Substitutions in a minibinder against RNase P component 4

The target was RNase P component 4 from Candidatus Marsarchaeota, possibly a single domain of it: MNRLSKKCYEDEVQRLIKIAIQQYDQCITLSQNSIELAWKICLKYDLKVPKLLRLLLCEKCKNIRIPGKSVRVRLTSGFVVWKCFVCGYENLIKRYK

The starting design was a 92-residue minibinder: DEDALNVLYSLAGHGMSPEMGESLHAIIKGDEKKAEKILKSKSLNEIDVMIVVLEYFKGAVAGDPENEEAREALKMIEEAIEKVKKHFEALQ

Structure prediction before any mutation:
Amino acid sequence: MNRLSKKCYEDEVQRLIKIAIQQYDQCITLSQNSIELAWKICLKYDLKVPKLLRLLLCEKCKNIRIPGKSVRVRLTSGFVVWKCFVCGYENLIKRYK
Amino acid sequence: DEDALNVLYSLAGHGMSPEMGESLHAIIKGDEKKAEKILKSKSLNEIDVMIVVLEYFKGAVAGDPENEEAREALKMIEEAIEKVKKHFEALQ
């Protein structure tokens, strides 16, 4: 796959991420489907998965993580804690120093 | 204030590309001239993505209002959003 084709799919992935975040309040199903499609595109075309896309899904239940709505984010001295409201899984992200 | 920037670095480093994180950090920490220079180097689509990312992390830090570092980070993110949106609107 040439560079221009890969760039087009990368742009589409970014658009899907935007839709998923912006449209959650309007339609949770659209939001979830958009993120799932973004992942499918990355895998099918061997794209580097954006870090935000990795953050947007709960590692355990795969439900979309939107702060204050489907996930709670809490800060501690050593970690940023992402707690999924759907399954209760806590993802601990080490803070930078 | 440096602890609040560390919060933003932690979120940016795990939730966005290194290039995007460096750009947002420079906008947040830099003076008006530096922020304007960075924003002028970005396309409208890149600026729109920056706003989406900032709003996402605004929501994240807003969920912990009793934490002083989160409150300070929220203020910094809100200021960054204002700078980026002002630039975006000037291009319209």

Every structure and outcome here was computed, and no binding was measured.

In the starting model, binder helix 4 set Y56 into a hydrophobic patch formed by target I21, L52, L56, I66, P67 and W82, and also reached target K18. Binder helix 1 lay along target R95 and Y96, while helices 1 and 5 both touched target L75.

Trial 1 applied D48I+N67S+E69L to the starting design, the first baseline. Binder D48 and E69 had formed salt bridges with target K18 and R95, respectively, and N67 had touched target L75. The variant ranked far worse and could not be placed reliably on the target. Losing both charge pairs was a plausible cause, though no substitution was isolated.

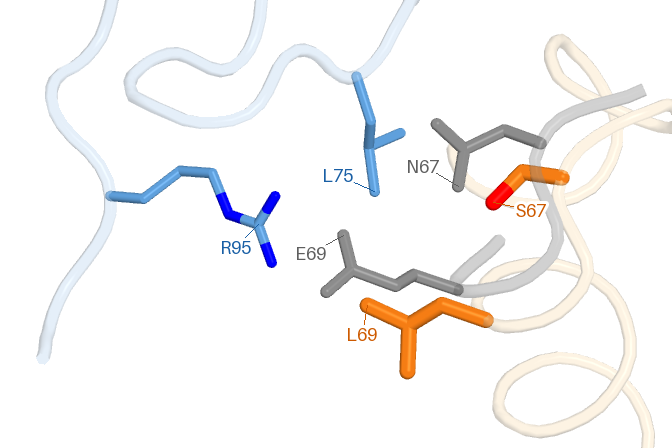
E69L and N67S overlaid on the earlier pose near target L75 and R95, with old side chains gray, new ones orange and target residues blue. In every panel, a dashed line is a polar contact in that particular model; only those that persist from model to model count as bonds in the text.

Trial 2, D48E, lengthened the acid that paired with target K18. It was predicted to be tolerated, and the baseline stayed. E48 kept the salt bridge and binder V52 gained contact with target Q22, suggesting that either acid could serve.

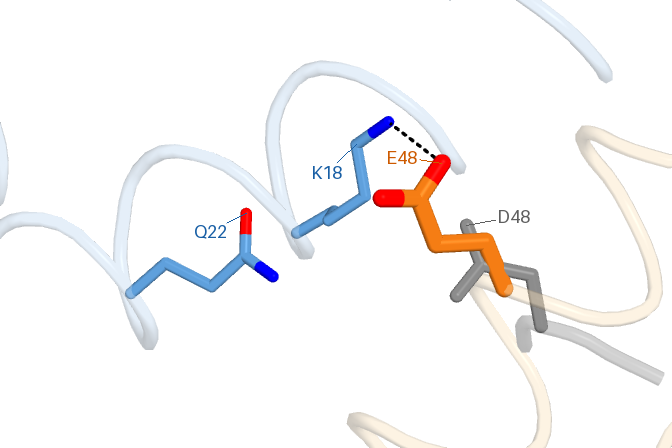
D48E with target K18 and Q22.

Trial 3 was S10M+A60L+E69F. Binder S10 had rested on target R95 and hydrogen-bonded to the Y96 backbone, A60 had touched target P67 and V73, and E69 had paired with target R95. The set was predicted to be severely damaging. No dependable pose emerged, so crowding and lost polar bonds both remained possible explanations.

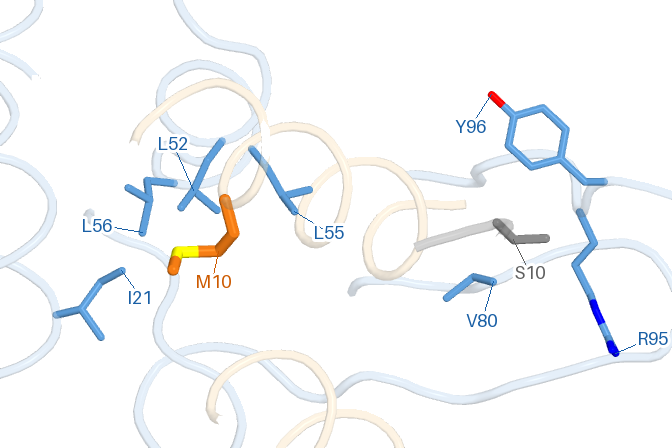
S10M overlaid on the earlier pose, with target residues including V80, R95 and Y96.

In trial 4, N6G removed a side chain that lay against target Y96. The ranking was about level, and the substitution was not kept. G6 only grazed Y96, so the asparagine contact probably contributed little.

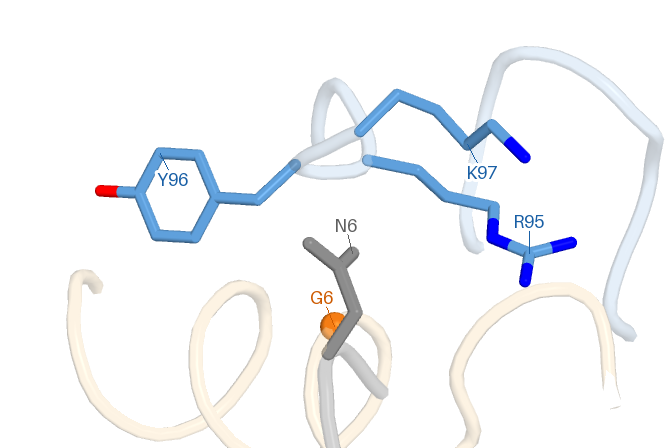
N6G beside target R95, Y96 and K97.

Trial 5, D48Q+V52K+F57R, altered helix 4, where D48 had paired with target K18, V52 had touched target K18 and I21, and F57 had met target L55. It ranked far worse, with no trustworthy pose. Removing an acid and burying positive charges near a target lysine and hydrophobic residues probably suited the surface poorly, although the effects could not be separated.

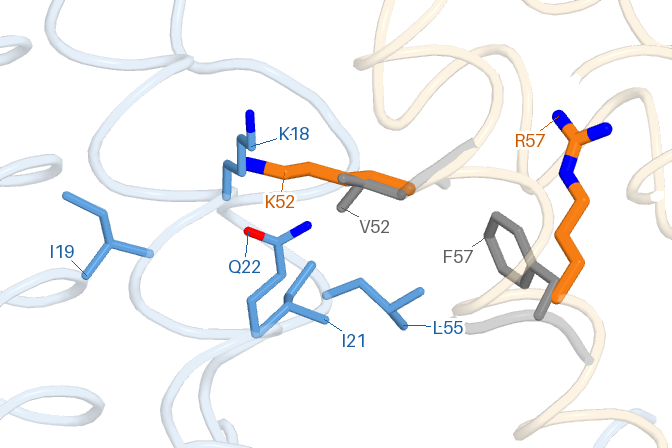
V52K and F57R overlaid on the earlier pose near target K18, I21, Q22 and L55.

Trial 6, A70M, enlarged a helix 5 residue in contact with target L75. It ranked better and became the baseline. M70 still met L75, binder E69 now leaned on it too, and binder V52 reached target Q22, while D48 lost its packing against target K18 but kept the salt bridge. The flexible, nonpolar methionine probably covered the leucine more fully than alanine had.

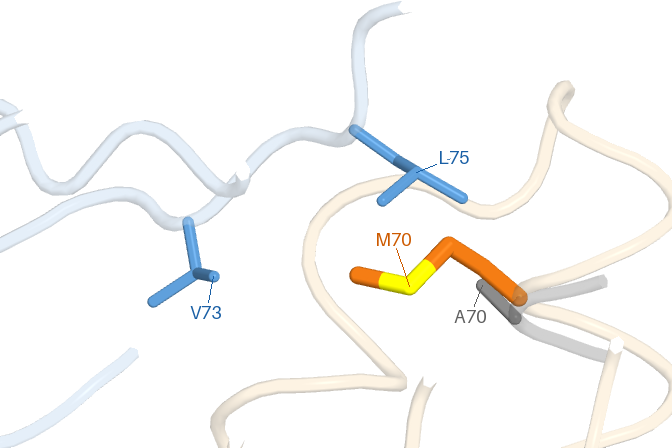
A70M with target V73 and L75.

Trial 7 was G63W, at a helix 4 glycine whose backbone had hydrogen-bonded to target R72. It was predicted to be damaging. W63 lay against target G68 and R72, but binder D64 lost its contact with target R74 and its hydrogen bond to the L75 backbone, and binder N67 also left L75. The bulky ring appeared to displace the adjoining binder loop.

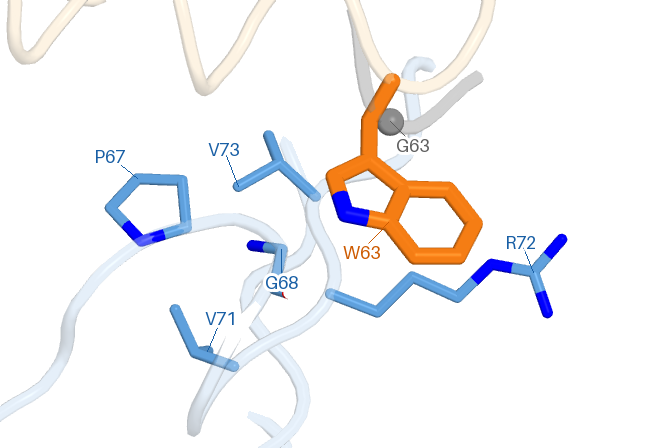
G63W among target P67, G68, V71, R72 and V73.

Trial 8, G15V, changed a loop residue that in this baseline only brushed target K51, L52 and L55. It was predicted to be tolerated, and was not adopted. V15 packed against all three, but binder G13, H14 and A60 lost contacts with target K51, I93 and W82, respectively. Gains and losses may have cancelled.

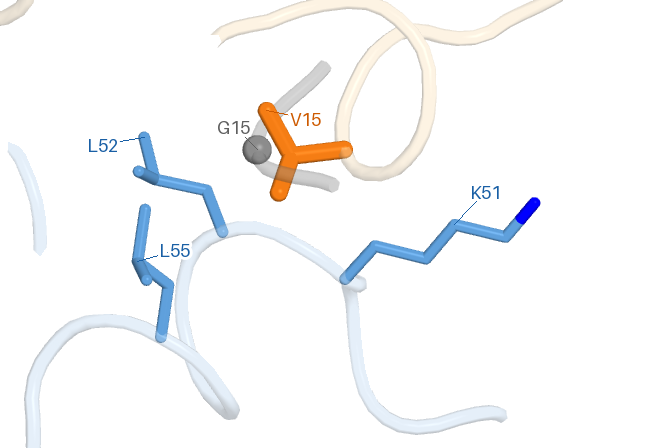
G15V facing target K51, L52 and L55.

In trial 9, M16D replaced a loop methionine in marginal contact with target K51. It ranked about the same, leaving the baseline unchanged. D16 touched target P50 without forming a salt bridge, binder H14 traded target I93 for Y96, and binder G13 lost its bond to target K51. The loop seemed to exchange contacts without net benefit.

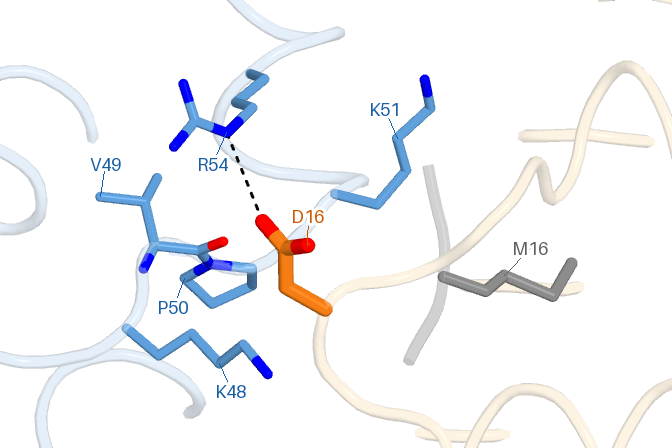
M16D near target P50, K51 and R54, with the old binder overlaid on the new pose.

Trial 10, N6E, put an acid where asparagine had touched target Y96. The ranking hardly moved, and N6 stayed. E6 contacted target R95 and K97, with a salt bridge to R95 and a hydrogen bond to the Y96 backbone. The cost of drawing charged groups out of water may have offset these bonds.

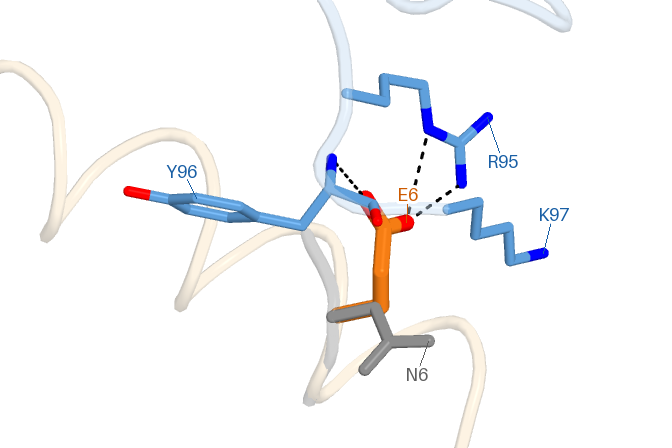
N6E with target R95, Y96 and K97.

Trial 11 was N6I+A60L+E69I. Binder N6 had touched target Y96, A60 had met target P67, V73 and W82, and E69 had engaged target L75 and R95. The combination was predicted to be tolerated, and was not carried forward. I6 kept its contact, L60 added target V71, and I69 held L75 without the salt bridge. Among other shifts, binder H14 gained target L55, while Y9 and S10 lost interactions with target Y96. Extra nonpolar packing may have balanced the lost polar bonds. Leucine could evidently fit at position 60, at least in this background.

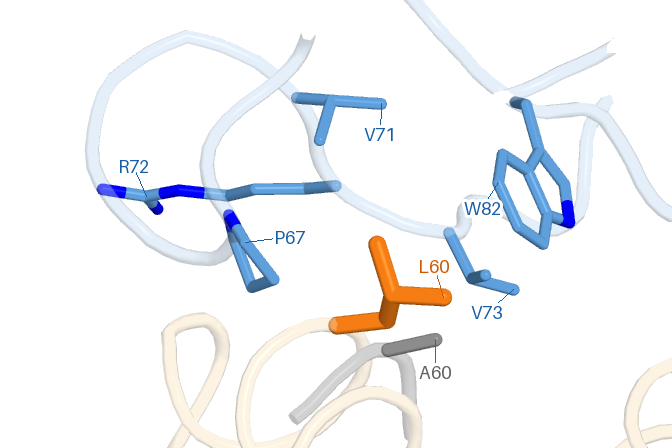
A60L against target P67, V71, V73 and W82.

Trial 12 combined S10V+V53M+A60W. Binder S10 had engaged target R95 and the Y96 backbone, V53 had scarcely reached target L52, and A60 had sat against target P67, V73 and W82. The variant ranked far worse, and its placement was unresolved. Tryptophan may have been too large, or the serine hydroxyl may have been missed. Both variants replacing S10 fared badly, but both also enlarged A60.

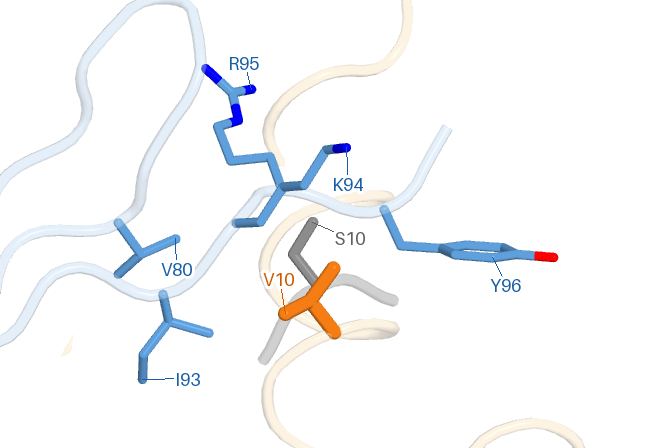
S10V near target V80, I93, R95 and Y96.

Trial 13 was D3S+I47L+V49N. Binder D3 and V49 had only skimmed target R95 and Q14, respectively, and I47 had no consistent target contact. The set was predicted to be advantageous and became the baseline. S3 hydrogen-bonded to target R95 and N49 to target K18, while L47 stayed off the interface. Neutral polar groups plausibly suited these basic residues, but no single substitution could be credited.

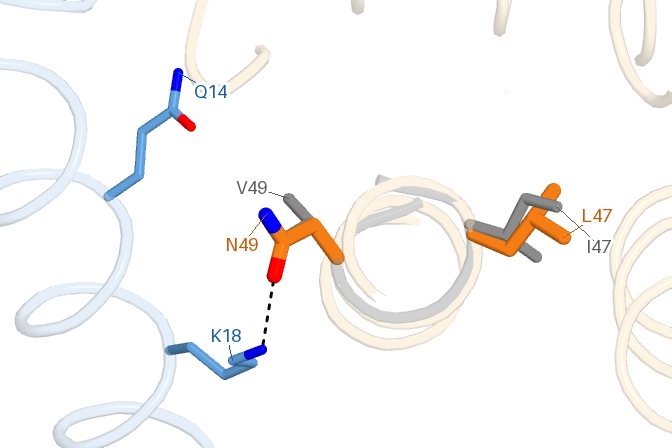
V49N and I47L with target Q14 and K18.

Trial 14, M76I, changed a helix 5 residue with no persistent target contact. It ranked worse. I76 made none either, so the contacts did not explain the result. A beta-branched side chain may have suited the helix or the binder's own packing less well.

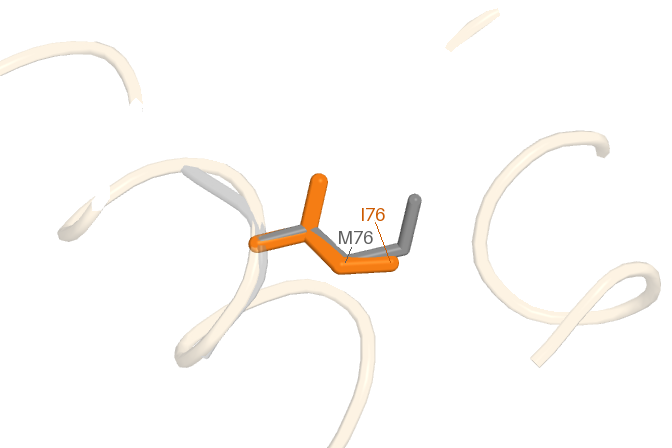
M76I, with no target residue near enough to draw.

In trial 15, N45I replaced a helix 4 asparagine that had hydrogen-bonded to target K18. It ranked better and was taken as the baseline. I45 hardly touched K18, so its contacts offered no explanation. With binder D48 and N49 already engaging that lysine, the lost bond may have been dispensable.

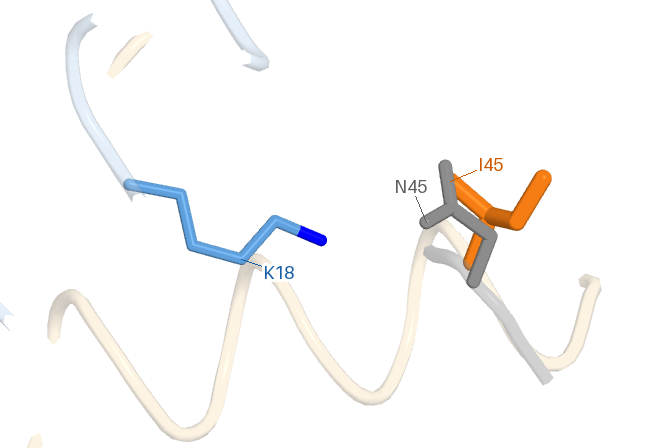
N45I beside target K18.

Trial 16 applied M76I to the new baseline, where M76 still lay off the interface. It was predicted to be severely damaging. I76 remained out of regular contact, but binder S3 lost its bond to target R95, and binder H14 lost its packing on target K51 and its backbone bond with target L52. Binder N49 and Y56 gained contacts with target Q14 and L55, respectively. An internal change may have shifted how the binder sat.

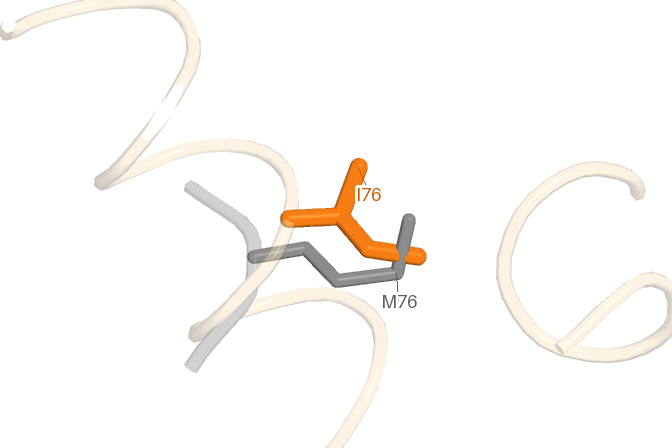
M76I in the binder, with no target residue within drawing range.

Trial 17, E69A, shortened the glutamate that lay on target L75 and paired with target R95. It ranked worse. A69 lost the salt bridge and nearly all contact with L75. Among other changes, binder N6 replaced S3 in hydrogen-bonding to R95. Since isoleucine had been tolerated here within trial 11, uncovering L75 may have mattered as well as losing the charge.

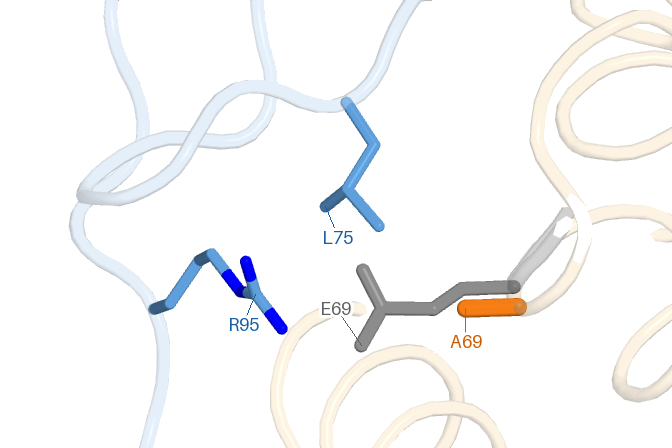
E69A with target L75 and R95.

The best design came from trial 15, carried D3S+N45I+I47L+V49N+A70M and ranked far better than the start: DESALNVLYSLAGHGMSPEMGESLHAIIKGDEKKAEKILKSKSLIELDNMIVVLEYFKGAVAGDPENEEMREALKMIEEAIEKVKKHFEALQ

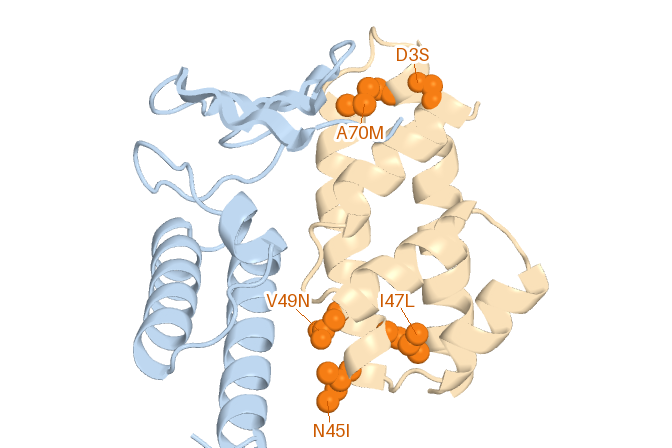
The final complex, with the target pale blue, the binder pale orange and side chains that differ from the start as orange spheres.

The predictions favored a hydrophobic center with polar edges. In the confidently modelled final interface, aromatic binder Y56 filled the patch around target I21, L52 and W82 and hydrogen-bonded to the target R65 backbone, flanked by nonpolar binder V52, F57 and A60. Target L75 was better served by methionine than alanine at binder position 70, with D64 bonding to its backbone and E69 against its side chain. The basic edges favored acids at binder positions 48 and 69, alongside neutral hydrogen-bonding S3 and N49. Binder S10 held the target Y96 backbone, and H14 and G15 held that of target L52, while binder position 6 was permissive.

The predictions disfavored tryptophan at binder position 63, alanine at 69 and isoleucine at 76, even though that position lay off the interface. On the weaker evidence of combined substitutions, they also argued against positive charges at 52 and 57, tryptophan at 60 and replacing S10.